Scientist: A tyrosine sits on a strand at the heart of this site, on a putative ATP-dependent zinc protease domain-containing protein from Marispirochaeta.

The target sequence is: MNEAKRAGWKEYVSLPELGLHRIVAKLDTGARSAALHASDILVYDSPGGPRVAFTVFPHRGLSGSGTRCTAPLVDRREVTNSGGAVQVRYIISTLLVLGSEAWTAEISLTDRTRMRYPMLLGRATLGDRFLVDPGRSYLMKRRKGKTQ

The starting 94-residue minibinder is: NEEELSLIEKLADAIFKKFGEDEKDFLKELKKEKKLSEKQKKKLASILKEIAKEEGVKVKGIKPSKKDGDIVIPAVLEEKKSGKKFKVNITIVN

Predicted structure:
């Protein structure tokens, strides 16, 4: 039986297949799924199935162009907002790295939230891999030998 | 194959560069509409043909519409170097 790792309520994560490294994620057990703040979202067909192209600004206010990413589209959901307009949420699947853990995660893309951090990890994404410490942050950042 | 995917992704980047610079007011206009007018459809098709030409791609059968707030663009792409054709459905997300 594996022991869950202790993580802070916010941590640095990486999405290496997207070229995103050391982005801040809020670990929020009150949410079910993961979300990534993205803009310029385009969905397109490909021989391997549908894909999404999108832009991520991993560091607040410092990059003018952001990082352009692509990933497989695994789901599309329609949500009606309070104004009666239909909003669509696109779900991607990609490798997520947090501390010593790496796994494939489903992540929704959103450009309409007031997210304080670029990414949110909900309980379905965290699974039984972590215990979340509400009084600490960046516990997984302390890695022995990281200058090696 | 990787060449087709790379071409589609280059086209995607060129689309958003064009709409972030030269045509950003037009994209904002399109995002507000429930349906696209024939004039708007023709202008969008013209912009996409120009972008595709610059990327070495011929595009045909462009039929843009609005669906669930998004701009959906079915089209046929032809790579000029190889002559290969493939159907695409490009969705610009609102």
């Amino acid at each position: 039986m594996n022991e869950a790792k202790r993580a802070g309520w916010k941590e640095y994560v990486s999405l290496p297949e997207l070229g995103l490294h050391r982005i801040v994620a809020k670990l929020d057990t009150g949410a079910r799924s993961a979300a990534l703040h993205a803009s310029d979202i385009l969905v397109y067909d490909s021989p391997g199935g549908p894909r999404v192209a999108f832009t991520v600004f991993p560091h607040r206010g410092l990059s003018g162009s952001g990082t352009r990413c692509t990933a497989p589209l695994v789901d599309r959901r329609e949500v009606t907002n309070s104004g009666g307009a239909v909003q669509v949420r696109y779900i991607i699947s990609t490798l997520l790295v947090l501390g010593s853990e790496a796994w494939t995660a489903e992540i929704s893309l959103t450009d309409r939230t007031r997210m304080r951090y670029p990414m949110l990890l909900g309980r379905a994404t965290l699974g039984d891999r972590f215990l979340v410490d509400p009084g600490r942050s960046y516990l997984m950042k302390r890695r022995k030998g990281k200058t090696q | 194959n990787e060449e087709e995917l790379s071409l589609i992704e280059k086209l995607a980047d060129a689309i958003f560069k064009k709409f972030g610079e030269d045509e950003k007011d037009f994209l904002k206009e399109l995002k507000k509409e429930k349906k696209l007018s024939e004039k708007q459809k023709k202008k969008l098709a013209s912009i996409l043909k120009e972008i595709a030409k610059e990327e070495g791609v011929k595009v045909k059968g462009i039929k843009p519409s609005k669906k669930d707030g998004d701009i959906v663009i079915p089209a046929v792409l032809e790579e000029k170097k190889s002559g290969k054709k493939f159907k695409v459905n490009i969705t610009i997300v609102n």

How do they meet?

Colleague: The binder's first helix lies across that tyrosine, Tyr44, and nearby Leu42, while its third strand pairs with the target backbone from Ile41 to Asp45. All structures and binding effects here are model predictions, not experimental findings.

Scientist: Does V93W make this a better or a worse binder?

Colleague: A far worse one, by prediction. The binder's loop residue Val93 forms a backbone hydrogen bond with target Ile41 and nestles against Ile41 and Tyr90. Tryptophan yields no reliable pose, perhaps because it is too bulky.

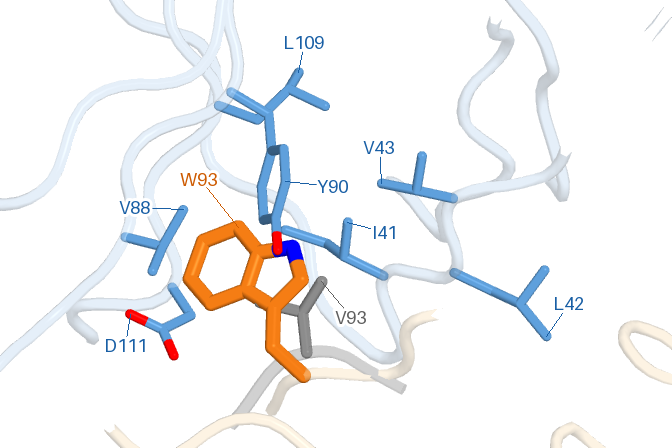
V93W near target Ile41, Val43 and Tyr90, with the old side chain gray, the new one orange and target residues blue. Here and below, any dashes link polar atoms that lie close in one sampled model; only those that persist from model to model count as bonds in the text.

Scientist: Would D68N compromise the binder's hold?

Colleague: Unlikely; the predicted hold stays about the same. This loop position trades a salt bridge with target Arg76 and a like-charge pairing with Glu78 for a hydrogen bond to Glu78 and contact with target Val88. These may cancel out. The starting design remains the parent sequence.

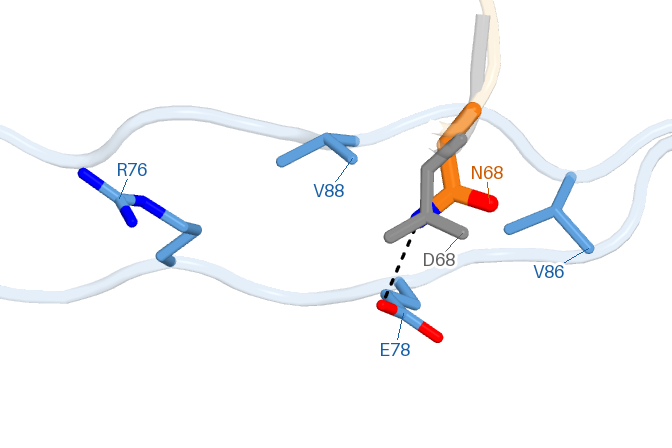
D68N near target Arg76, Glu78 and Val88.

Scientist: What does V88K do to binding?

Colleague: It enhances predicted binding and is carried forward. On the third strand, valine only grazes target Asp45, whereas lysine rests against it, plausibly helped by length and opposite charge. The first helix also gains contact with target Pro47, though it loses a salt bridge to Arg68.

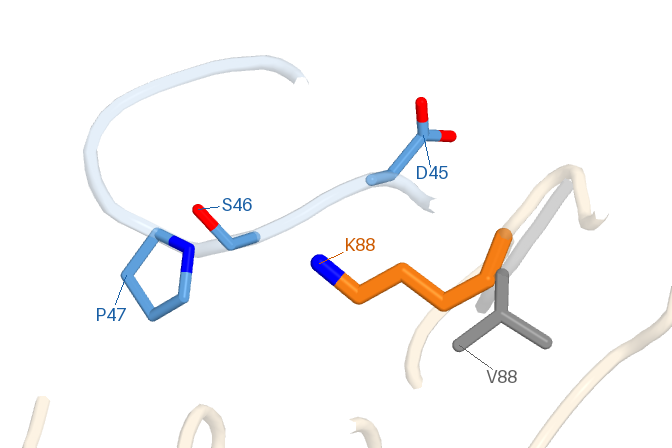
V88K beside target Asp45, Ser46 and Pro47.

Scientist: How does A12V+E23N+D70N+K88T rank against the parent sequence?

Colleague: Above it in predicted binding, so it becomes the parent sequence. In the helix, Val12 reaches target Leu42 as well as Tyr44. Binder Thr88 hydrogen-bonds to the backbone of target Asp45, and binder Phe86 settles against Asp45, Ser46 and Pro47. Asn70, on the binder's second strand, keeps the hydrogen bond to target Tyr90, while position 23 has no lasting contact. No single change can take the credit.

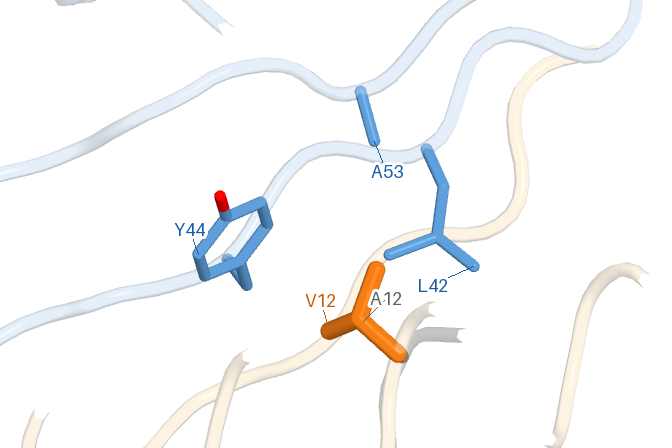
A12V beside target Leu42, Tyr44 and Ala53.

Scientist: Is E9S+V12M+I90Y+T91L beneficial, detrimental or neutral?

Colleague: Strongly detrimental, as modelled, and the pose shifts. Binder Ser9 hydrogen-bonds to target Ser46, giving up glutamate's links to Tyr44 and Arg51, and binder Met12 leaves target Leu42. On the binder strand, position 90 still meets Leu42 and position 91 still pairs with target Val43. The larger side chains may displace the helix.

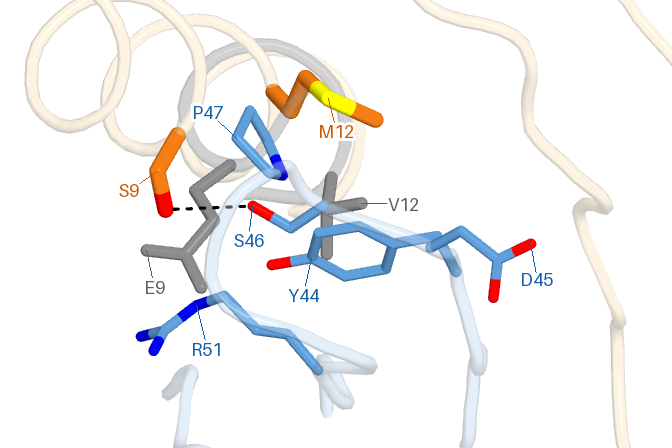
V12M and E9S near target Tyr44, Ser46 and Arg51, with the old binder laid onto the new pose.

Scientist: Is the binder better or worse with V57L?

Colleague: Neither; predicted binding stays comparable. Neither side chain at this loop position steadily touches the target. Binder Phe86 loses its contacts, which suggests they are dispensable.

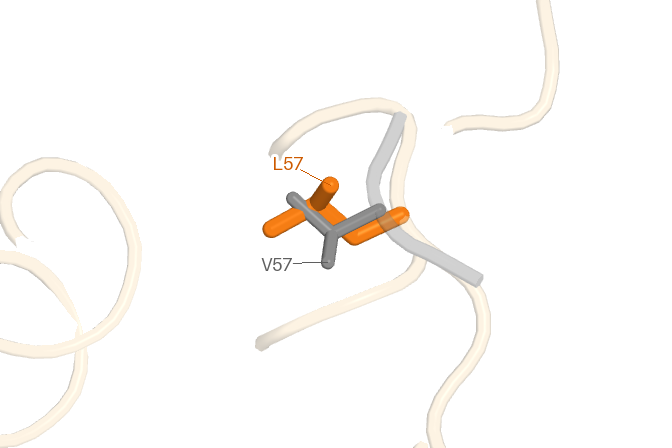
V57L, with no target residue close enough to draw.

Scientist: Would N89T loosen the hold?

Colleague: Unlikely; the computed hold is much the same. Both residues hydrogen-bond to target Asp45 through the strand's backbone, so the side chain probably matters little.

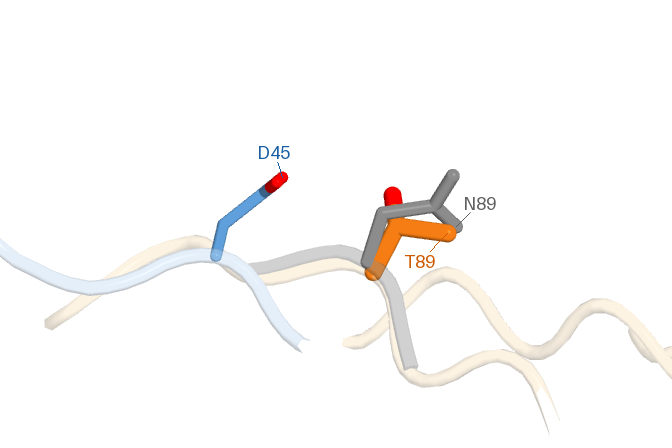
N89T beside target Asp45.

Scientist: Explain what N1S+E4I+L7I+T88V does to binding.

Colleague: It leaves predicted binding essentially unchanged. Binder position 1 still brushes target Pro47, position 4 still leans on it, and position 7 has no steady contact. Binder Val88 replaces the hydrogen bond to target Asp45 with simple contact, so that bond seems optional.

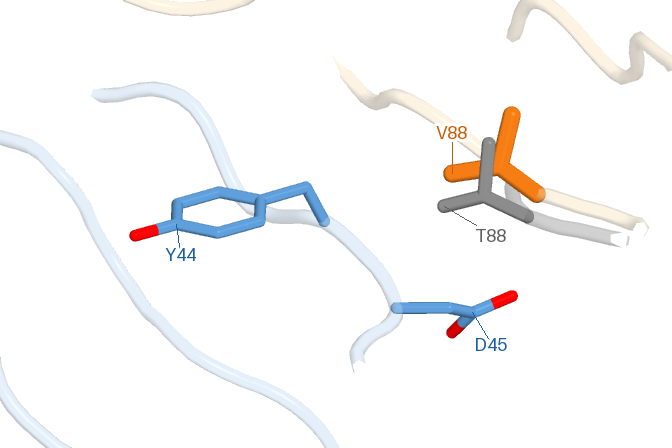
T88V beside target Tyr44 and Asp45.

Scientist: Where does L5D+I8V+I90K+V93N rank against the parent sequence?

Colleague: Far below it in the predictions, with no dependable pose. The original residues cover target Pro47, Tyr44, Leu42 and Ile41, respectively. Making three of them polar or charged probably spoils the hydrophobic face, though their effects cannot be separated.

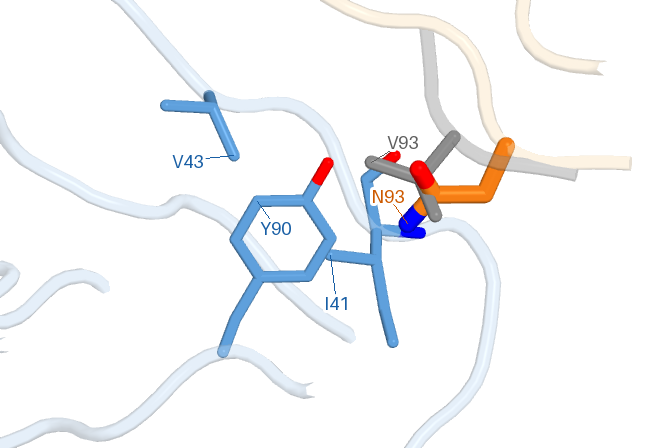
V93N near target Ile41, Val43 and Tyr90, with the variant laid onto the earlier design's pose.

Scientist: Choose a label for E9D+F86Y+T88V+V93E: beneficial, detrimental or neutral.

Colleague: Detrimental, by a large predicted margin, and the binder cannot be placed with confidence. T88V is tolerated in an earlier variant. A charge against target Ile41 and Tyr90 makes V93E a suspect, but the shorter acid facing target Arg51 or the added hydroxyl at binder position 86 could contribute.

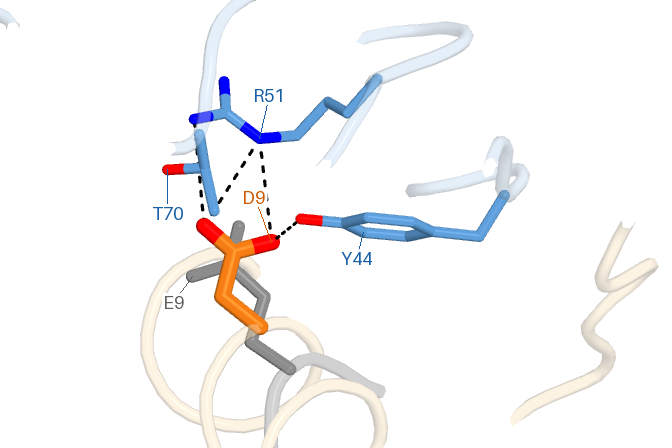
E9D near target Tyr44, Arg51 and Thr70.

Scientist: Does N1D+I8T+F16D+F86W give a better or a worse binder?

Colleague: A much worse one is predicted. In the helix, Phe16 lies against target Asp40 and Arg68, whereas Asp16 offers only a salt bridge to Arg68. Binder Thr8 still meets target Tyr44 and position 1 stays peripheral, but Trp86 loses steady contact. Binder Ile15 also leaves target Leu42, and a backbone bond to Asp45 goes. Lost nonpolar contact may outweigh the new charge pair.

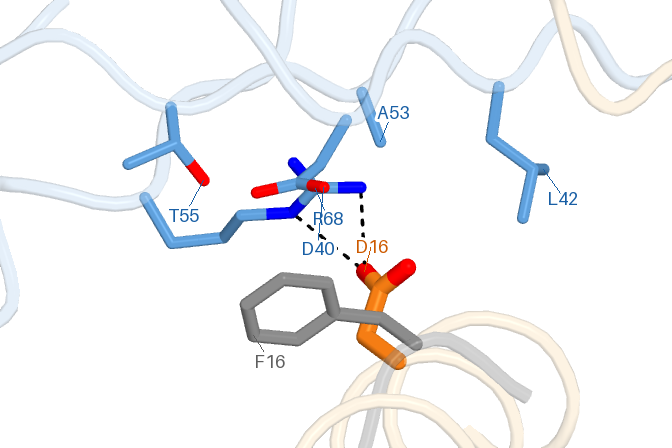
F16D near target Asp40, Leu42 and Arg68.

Scientist: Would E4A+E9N+D68N+N89Q compromise the hold?

Colleague: Unlikely; the modelled hold is similar. Binder positions 4, 9 and 68 now only skim target Pro47, Tyr44 and Glu78, while position 89 keeps its backbone bonds. Binder Asp13 gains a salt bridge to target Arg68, possibly offsetting the one lost to Arg51.

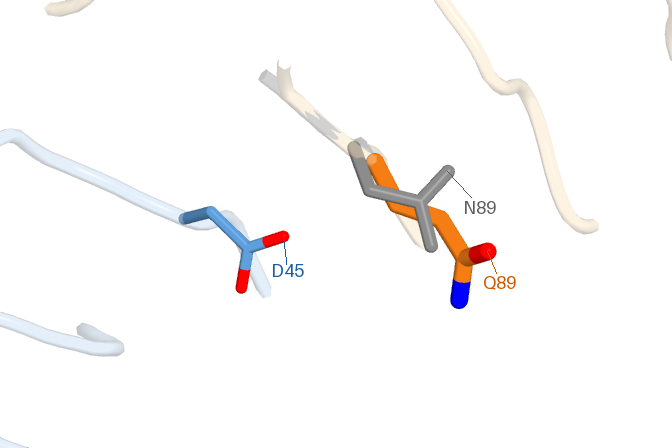
N89Q beside target Asp45.

Scientist: What happens to binding with F16Q+N70M+T88Y+N89K?

Colleague: Predicted binding is severely impaired. Binder Met70 loses the hydrogen bond to target Tyr90, and Tyr88 touches target Asp45 without threonine's bond. Binder Phe86 disengages, while Lys89 keeps the backbone pairing. Binder Gln16 contacts target Ala53, Phe54 and Arg68, even bonding to the Phe54 backbone, yet may be a poor substitute for an aromatic ring.

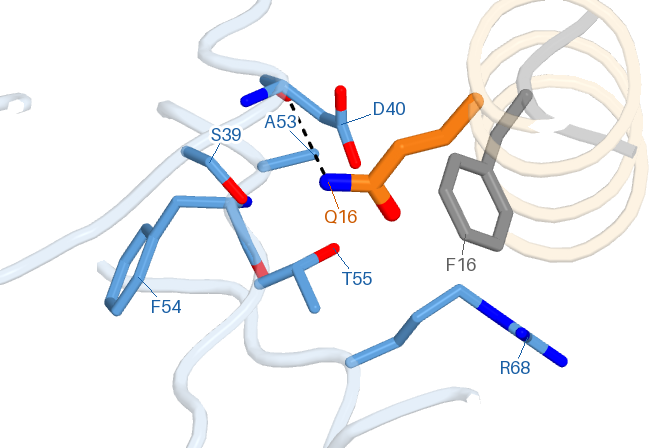
F16Q near target Asp40, Ala53, Phe54 and Arg68.

Scientist: How should N1F+V12L+T88K+V93F be ranked against the parent sequence?

Colleague: Far below it, as computed, and in a different pose. Binder Phe93 pairs with target Val43 instead of Ile41, suggesting that the strand slips out of register. Binder Leu12 keeps target Tyr44 but loses Leu42, binder Lys88 merely grazes Pro47, and position 1 has no stable contact. Bulk at position 93 is a plausible cause, as with tryptophan.

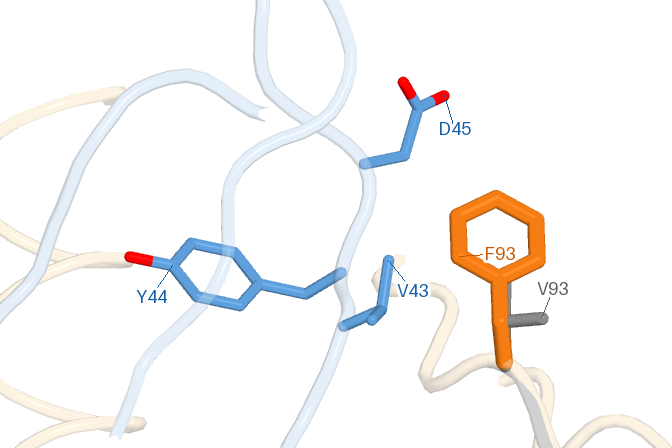
V93F near target Val43, Tyr44 and Asp45, with the old binder laid onto the new pose.

Scientist: Is D68E beneficial, detrimental or neutral?

Colleague: Neutral, by prediction. The longer acid reaches target Arg76 for a salt bridge but stays close to Glu78, whose repulsion may limit any gain.

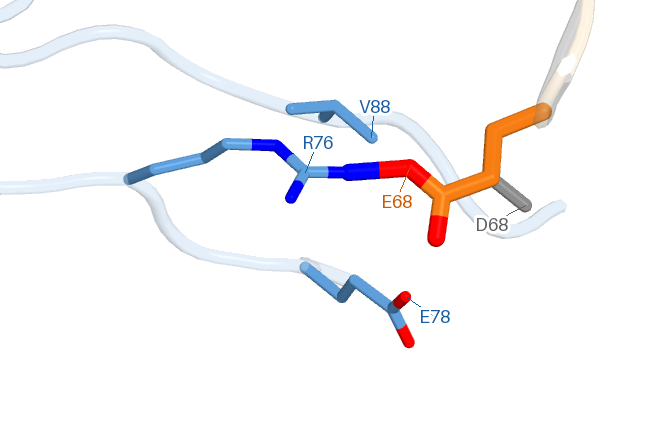
D68E near target Arg76, Glu78 and Val88.

Scientist: Does I8E make the binder better or worse?

Colleague: Worse, as modelled. Glutamate keeps the helix's contact with target Tyr44 and adds a hydrogen bond to Ser46, so the contacts alone do not explain it. Partly burying a charge against the ring may cost more than that bond returns.

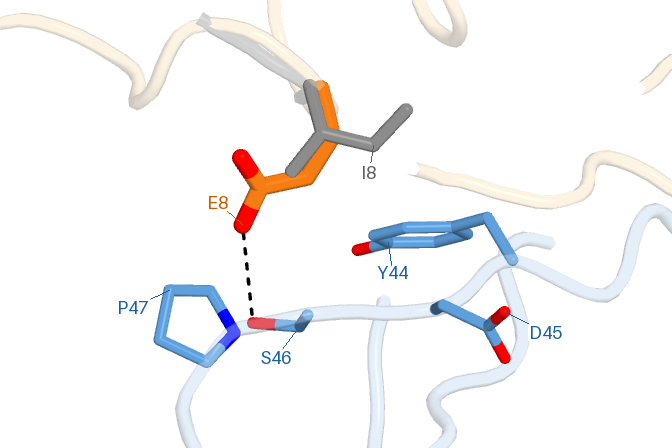
I8E beside target Tyr44, Asp45 and Ser46.

Scientist: Which design comes out best overall?

Colleague: The one carrying A12V+E23N+D70N+V88T relative to the start. It is predicted to bind far better than the starting design, with a confidently modelled interface.

Its sequence is: NEEELSLIEKLVDAIFKKFGEDNKDFLKELKKEKKLSEKQKKKLASILKEIAKEEGVKVKGIKPSKKDGNIVIPAVLEEKKSGKKFKTNITIVN

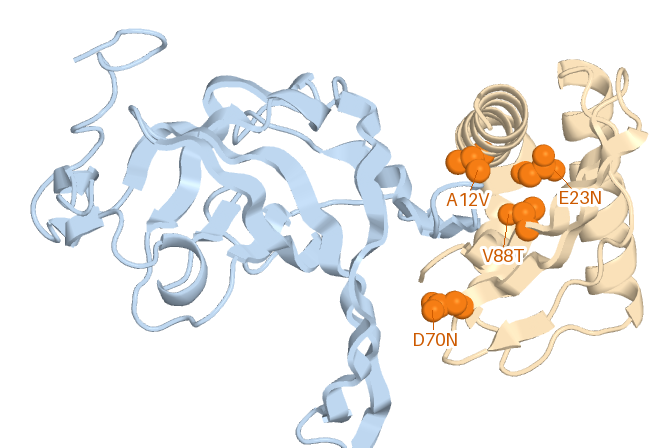
The whole final complex, with the target pale blue, the binder pale orange and side chains that differ from the start as orange spheres.

Scientist: What does this target want from a binder?

Colleague: The predictions favor backbone pairing beside a hydrophobic face. Binder positions 89, 91 and 93 pair with target Asp45, Val43 and Ile41, while binder Ile8, Val12, Ile15 and Ile90 cover target Leu42 and Tyr44. Single changes support a compact valine at binder position 93, a nonpolar side chain at 8, and a residue at 88 that engages target Asp45. An aromatic ring at 16 and a hydrogen-bond partner for target Tyr90 at 70 also look useful, though that evidence comes from combined changes.

Binder positions 57, 68 and 89 tolerate modest changes, and an extra salt bridge does not reliably help. The predictions argue against bulk at 93 and an acid at 8 and, less certainly, against polar or charged replacements at 16, 90 and 93 or side chains larger than valine at 12.